The surface this antibody covers is mostly helical, with hydrophobic side chains and a tryptophan set among glutamates and arginines. It belongs to the small subunit of exodeoxyribonuclease 7 from Microbacteriaceae. Every structure and every change in binding we discuss is a computer prediction, with no laboratory measurement behind it.

Here is the target: MASTPSTSRVSPGDAPTAGASTAGVSELSYEQARDELIRVVNDLEQGSSTLEQSLALWERGEALARRCEEWLIGAKARLDAARSASLSAANPGA

And here is the starting antibody Fv: VH: EVQLVQSGAEVKKPGSSVKVSCKASGYTFSVYFMHWVRQAPGQGLEWIGYILPVIDRTKYAQKFQGRVTLTSDKSTSTAYMELSSLRSEDTAVYYCARLTMRNLVYDVWGQGTTVTVSS VL: DIQMTQSPSSLSASVGDRVTITCRASEHIHNQLSWYQQKPGKVPKLLIYNADSLEEGVPSRFSGSGSGTDFTLTISSLQPEDVATYYCQHSLNFPFTFGQGTRLEIK

In silico complex, binder last:
């Protein structure tokens, strides 16, 4: 396929770059990541995506799932250890 | 090191239910789709459905809708398949399989659980 | 749903023969196809992914080819341990349906 290079488009032989398909995932709240993950899974279930969209959806879906997991683990830790110095961005040993 | 270990064989009567477990180890259980596939004696592979544990998202093949329930316990990294209103045609080996996100293949399979439904 | 049709449903061949099994998808699936081997009494084992990529540990006599709707699994020189049923499966979208299987036997 002789396509113009673009971070928004991936040919079948080339995996999407993490930056393009996973942009902004690290900044999402749990609810935002969960709601988007549900939409990604719905799109995959319906099969309306092109190959490039399908590959990007799979990559983004994995990132969203890991973001949800991070939140669930992190939220529990923060609730249990509120005001802990280990949560400080200004950790003295840093 | 990735392993899926299933519960043991079951013999059931028609009209009852069966619950098969699939314990995962060696990877981040909650973020991978877990699929269930069965194989009746002398027959091919038949897809039942999946669960994505991190959000408890499930999808079932139309044939099983209303009789199958897929669940998971993230704290024990265990997926479960429950099939109700059993019939003799449900006699099969039931497999759990992990879907790899990168290649979209079932790279790890459980050893299978034989379910026999007979009067 | 995308249907996967394998041909032949069964075949017998001699040790050393070149064996070819085909799989046809009801829709264009690009290269999103995998091949599994299931030996009698065993769980399925991945052989080929992305139509033509050989899984680690799989003997090099196995190869895959094709794209779009028509795909082929080839065994260049059949060995006794290759007695199995072979399945193709697409991975374009859910559900990831299987072909009906091809039973391979030794004459």
């Amino acid at each position: 396929m002789a396509s113009t290079p673009s971070t928004s488009r991936v040919s079948p032989g080339d995996a999407p770059t993490a930056g393009a398909s996973t942009a902004g995932v690290s900044e999402l709240s749990y609810e935002q990541a969960r709601d988007e993950l549900i939409r990604v899974v719905n799109d995959l279930e319906q099969g309306s995506s092109t190959l490039e969209q399908s590959l990007a959806l799979w990559e983004r879906g994995e990132a969203l799932a890991r973001r949800c997991e991070e939140w669930l683990i992190g939220a529990k830790a923060r609730l249990d250890a509120a005001r802990s110095a280990s949560l400080s961005a200004a950790n003295p040993g840093a | 090191e990735v392993q899926l270990v299933q519960s043991g064989a079951e013999v059931k009567k028609p009209g009852s239910s069966v619950k098969v477990s699939c314990k995962a180890s060696g990877y981040t259980f909650s973020v991978y789709f877990m699929h269930w596939v069965r194989q009746a004696p002398g027959q091919g592979l038949e897809w039942i459905g999946y669960i994505l544990p991190v959000i408890d998202r499930t999808k079932y093949a139309q044939k099983f809708q209303g009789r199958v329930t897929l669940t998971s316990d993230k704290s024990t990294s265990t997926a479960y398949m429950e099939l109700s209103s059993l019939r003799s045609e449900d006699t099969a080996v039931y497999y759990c399989a992990r879907l790899t996100m990168r290649n979209l293949v079932y790279d790890v399979w459980g050893q299978g659980t034989t379910v026999t439904v007979s009067s | 749903d995308i249907q996967m049709t394998q041909s032949p449903s069964s075949l017998s061949a001699s040790v050393g023969d070149r064996v070819t099994i085909t799989c046809r998808a009801s829709e264009h699936i690009h290269n999103q196809l995998s091949w599994y081997q299931q030996k009698p009494g065993k769980v399925p084992k991945l052989l080929i992914y992305n139509a033509d990529s050989l899984e680690e540990g799989v003997p090099s006599r196995f190869s895959g080819s094709g794209s779009g709707t028509d795909f082929t699994l080839t065994i260049s020189s059949l060995q006794p341990e290759d007695v199995a049923t072979y399945y193709c499966q697409h991975s374009l979208n859910f559900p990831f349906t299987f072909g009906q299987g091809t039973r391979l036997e030794i004459k």

Numbering runs sequentially along each chain, and antibody residues are labelled heavy-chain or light-chain. At the outset, CDR-H1 lies against target A65, R66 and E69, while CDR-H2 reaches across to target L37, V41, N42 and E45. Both chains gather around target W58, and CDR-L1 rests on target L51. We compare each variant with the baseline, the best design up to that point.

We begin with heavy-chain M101R and light-chain H30L, which together are predicted to impair binding severely. In the baseline, the methionine lies against target W58 and E62, and the histidine against target L51. The variant cannot be placed reliably on the target, so we have no new contacts to read and cannot blame either substitution alone.

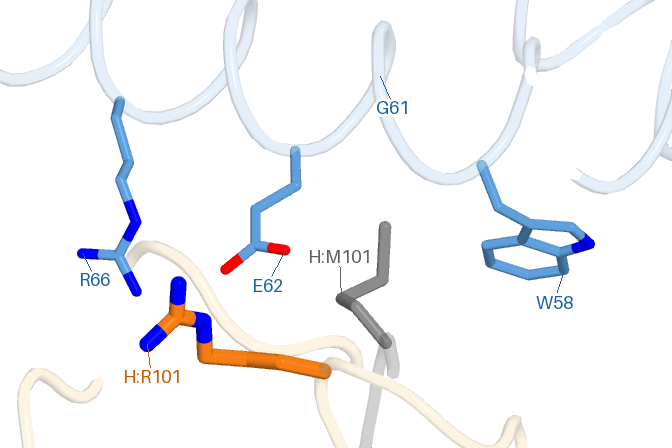
Heavy-chain M101R is overlaid on the baseline pose, with the old side chain gray, the new one orange, and target W58, G61, E62 and R66 blue. Dashes in these pictures mark polar contacts in a single prediction; only those that persist from model to model count as bonds in the text.

Heavy-chain T28D, in CDR-H1, is predicted to leave binding about the same. The threonine only grazes target R66 and E69. Aspartate forms a salt bridge with R66 but also brings its negative charge close to E69, so attraction and repulsion may cancel. We keep the threonine.

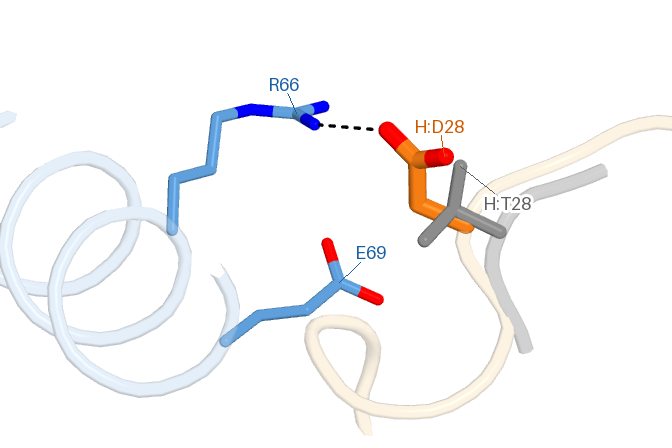
Heavy-chain T28D is shown with target R66 and E69.

In CDR-H2, heavy-chain Y50K is predicted to improve binding greatly. The tyrosine makes a hydrogen bond to target E45, whereas lysine lies along that glutamate and forms a salt bridge with it. A flexible, positive side chain apparently suits this acidic spot better than a neutral ring does. This variant becomes the baseline.

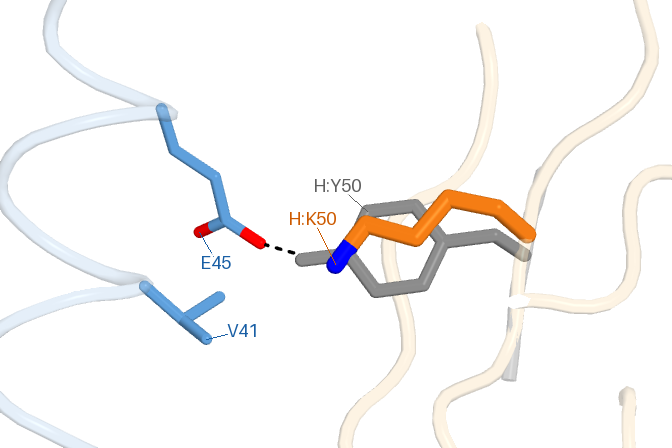
Heavy-chain Y50K is shown with target V41 and E45.

Back in CDR-H1, heavy-chain Y32H is predicted to impair binding. Tyrosine hydrogen-bonds to target R66, while histidine scarcely reaches it. Both can form hydrogen bonds, so the likely difference is the length of the side chain. The tyrosine stays.

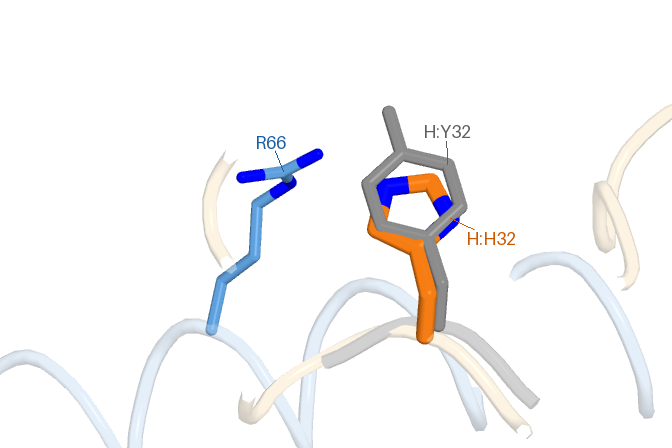
Heavy-chain Y32H appears beside target R66.

In the same loop, heavy-chain S30K is predicted to impair binding sharply. The serine hydrogen-bonds to target E69, and with lysine there is no dependable model of the complex. You might expect a positive charge to be welcome beside a glutamate, but perhaps this position has room only for a short side chain. We keep the serine.

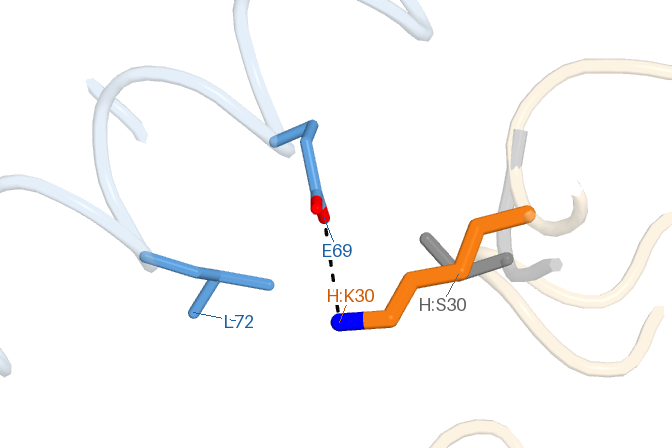
Heavy-chain S30K is shown with target E69 and L72.

Now take heavy-chain K50Y/Y106F, which is predicted to impair binding. Restoring the tyrosine trades the salt bridge with target E45 for a hydrogen bond, and heavy-chain Y32 also loses its bond to target R66. Heavy-chain position 106, in CDR-H3, has no consistent contact with either ring in place. Given what Y50K did alone, the reversal is the likelier cause, and the baseline stands.

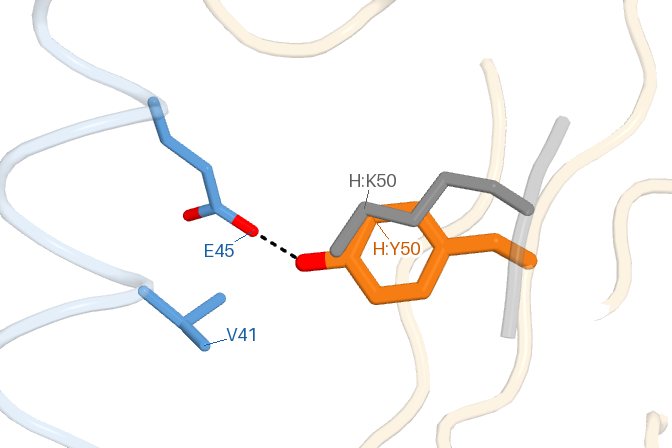
Heavy-chain K50Y is shown with target V41 and E45.

Combining heavy-chain V31W with light-chain H30W is predicted to impair binding greatly. The valine nestles against target A65, R66 and E69, and the histidine meets target L51. With the tryptophans, no trustworthy arrangement emerges. Their bulk may crowd either site or both, and we carry neither forward.

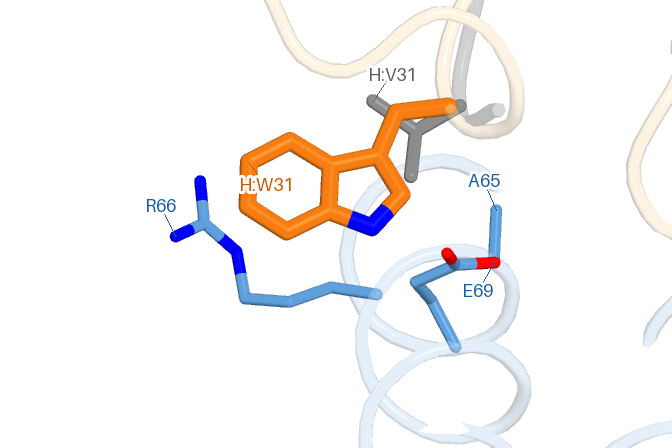
Heavy-chain V31W appears with target A65, R66 and E69.

Heavy-chain R57Q, in CDR-H2, is predicted to impair binding by a wide margin. Arginine rests on target V41, hydrogen-bonds to N42 and forms a salt bridge with E45. Glutamine still touches V41, but it loses the bond to N42 and offers E45 only a hydrogen bond. This again suggests that the region rewards reach and positive charge, and the arginine stays.

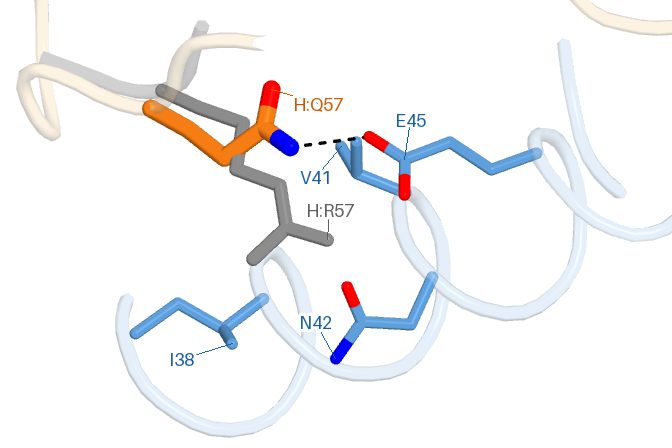
Heavy-chain R57Q is shown with target I38, V41, N42 and E45.

Next come heavy-chain F33V and light-chain H30W, a pair predicted to impair binding severely. The baseline phenylalanine spans target V41 and W58, and the histidine sits on target L51. The variant's placement is too uncertain to interpret. Valine may leave a gap, or tryptophan may be too large, but we cannot separate those possibilities. Both are set aside.

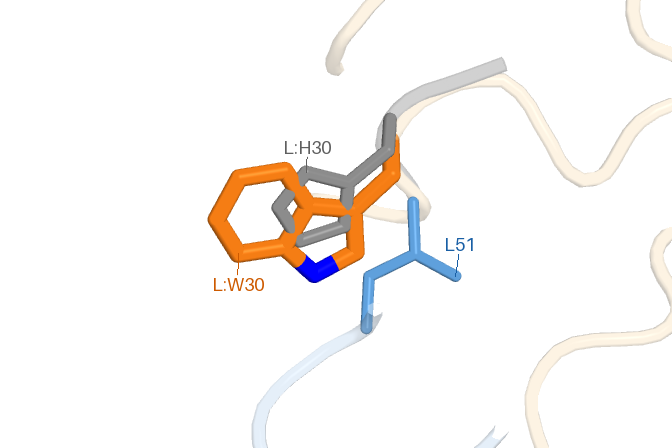
Light-chain H30W is overlaid on the baseline pose beside target L51.

Heavy-chain V31D together with light-chain F94N is predicted to impair binding drastically. The valine contacts target A65, R66 and E69, while the phenylalanine, in CDR-L3, covers target L44, E45 and W58. Again we get no reliable complex. Both substitutions replace nonpolar surface with polar groups that are costly to bury, which could explain the result. The baseline is unchanged.

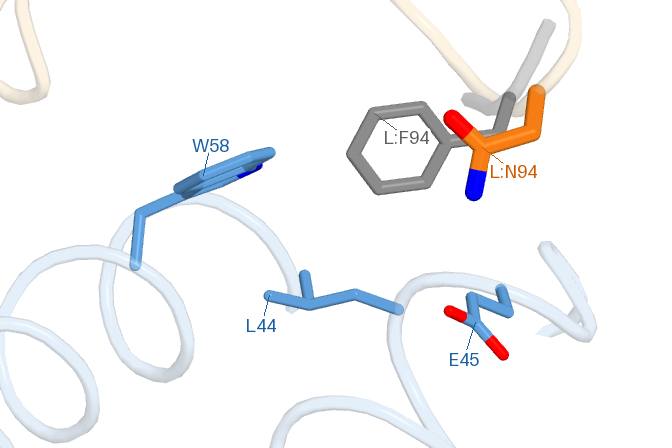
Light-chain F94N is overlaid on the baseline pose with target L44, E45 and W58.

Turning to CDR-H3, heavy-chain L104R is predicted to improve binding. Leucine lies against target W58, and so does arginine, so these contacts do not explain the gain. Arginine can interact favorably with an aromatic ring, and its charge may suit a generally acidic surface, but both ideas are conjecture. It joins heavy-chain K50 in the baseline.

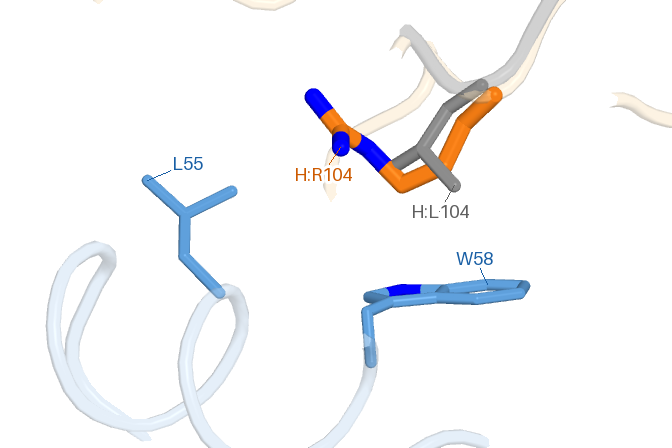
Heavy-chain L104R is shown with target L55 and W58.

The variant with heavy-chain R104L and light-chain N31D is predicted to impair binding greatly. Leucine keeps the contact with target W58, and the aspartate in CDR-L1 only brushes target L51, as asparagine did. The losses appear elsewhere: heavy-chain K50 no longer fits closely against target E45, heavy-chain I55 leaves target I38, and light-chain F94 leaves target L44. The interface seems to loosen, and we retain neither substitution.

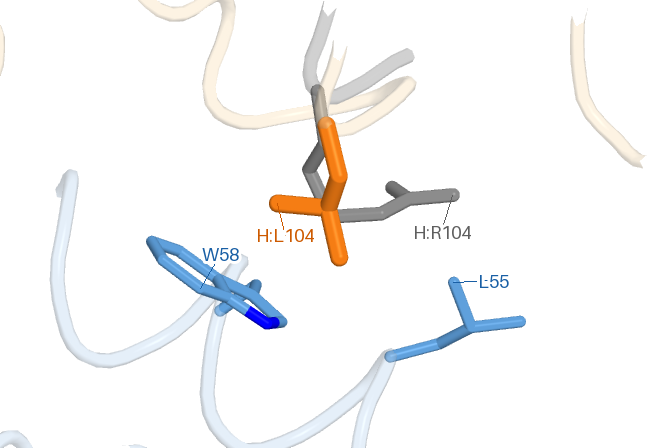
Heavy-chain R104L is shown with target L55 and W58.

Pair heavy-chain R104L with light-chain N93K, and the result is predicted to impair binding severely. Leucine still meets target W58, while the contact made by light-chain position 93, in CDR-L3, moves from target G47 to Q46. The same packing against target E45, I38 and L44 disappears. Since this variant and the previous one share R104L, the arginine may help settle the wider interface, though the light-chain substitutions could add costs of their own. The baseline holds.

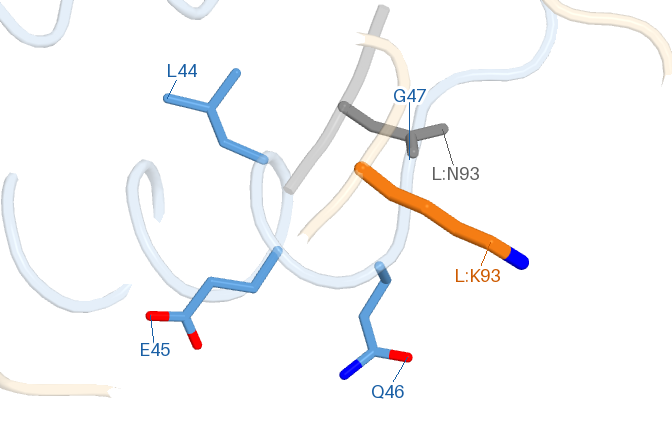
Light-chain N93K appears with target L44, E45, Q46 and G47.

Heavy-chain M101N with light-chain N93R is predicted to improve binding. In CDR-H3, asparagine keeps methionine's contact with target E62 but gives up W58. The arginine sits against target G47, as its predecessor did, and heavy-chain V31 loses its packing with target E69. These contacts offer no clear reason for a gain. A polar residue beside E62 or extra positive charge might help, but the credit belongs to the pair, and both enter the baseline.

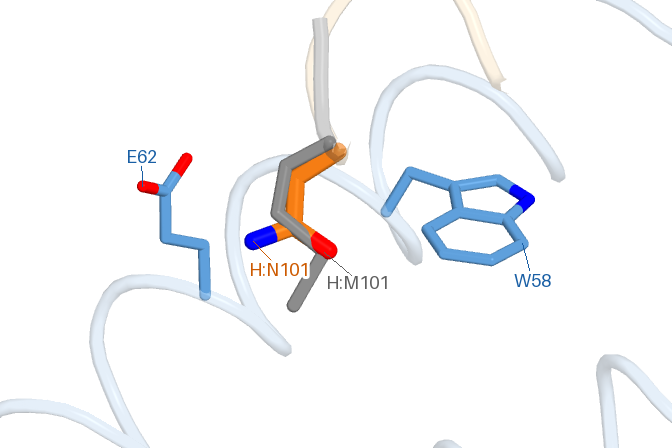
Heavy-chain M101N is shown with target W58 and E62.

In CDR-H1, heavy-chain F33L is predicted to impair binding. Phenylalanine touches target V41 and W58, whereas leucine reaches only W58. Heavy-chain V31 regains target E69, but light-chain F94 loses target L44. Being hydrophobic is apparently not enough here, and the broad ring probably fills the space better. We keep the phenylalanine.

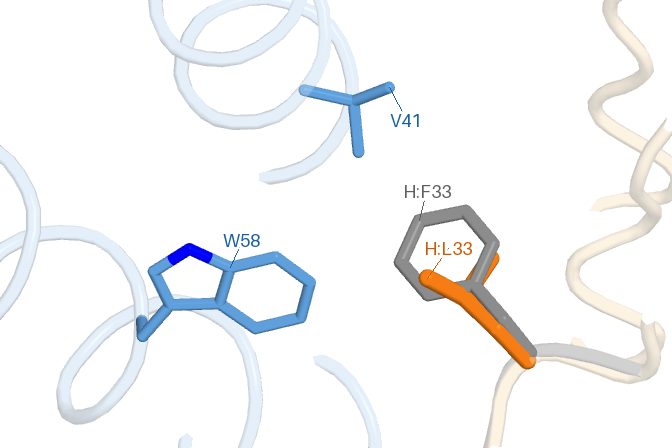
Heavy-chain F33L is shown with target V41 and W58.

The best design therefore carries heavy-chain Y50K/M101N/L104R and light-chain N93R. Its interface is modelled with confidence, and it is predicted to bind far better than the starting antibody.

Here is its sequence: VH: EVQLVQSGAEVKKPGSSVKVSCKASGYTFSVYFMHWVRQAPGQGLEWIGKILPVIDRTKYAQKFQGRVTLTSDKSTSTAYMELSSLRSEDTAVYYCARLTNRNRVYDVWGQGTTVTVSS VL: DIQMTQSPSSLSASVGDRVTITCRASEHIHNQLSWYQQKPGKVPKLLIYNADSLEEGVPSRFSGSGSGTDFTLTISSLQPEDVATYYCQHSLRFPFTFGQGTRLEIK

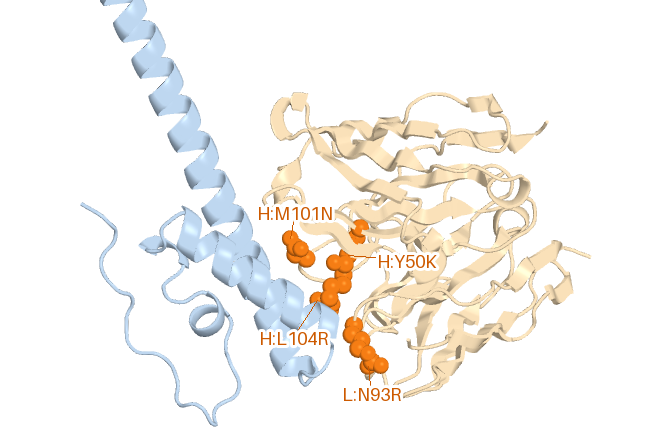
The whole final complex shows the target in pale blue and the antibody in pale orange, with side chains that differ from the start as orange spheres.

So what does this target want from a binder? The predictions most clearly favor long, positive side chains around target E45, supplied by heavy-chain K50 and R57. Around target W58, V41 and L44, they favor broad nonpolar packing. Heavy-chain F33 has direct support in that role, while light-chain F94 was changed only in a pair. Arginine is preferred to leucine at heavy-chain position 104, and heavy-chain N101 and light-chain R93 are favored in combination. Toward target R66 and E69, the predictions favor keeping the hydrogen bonds from heavy-chain Y32 and S30.

They argue against removing the charges beside target E45 or shrinking the rings at heavy-chain positions 32 and 33. Bulky or acidic replacements for heavy-chain V31, and leucine or tryptophan for light-chain H30, also look risky, although that evidence comes only from paired substitutions. And a nearby opposite charge is not reason enough to add a charged residue: as heavy-chain T28D and S30K suggest, it must also suit its other neighbors and the space available.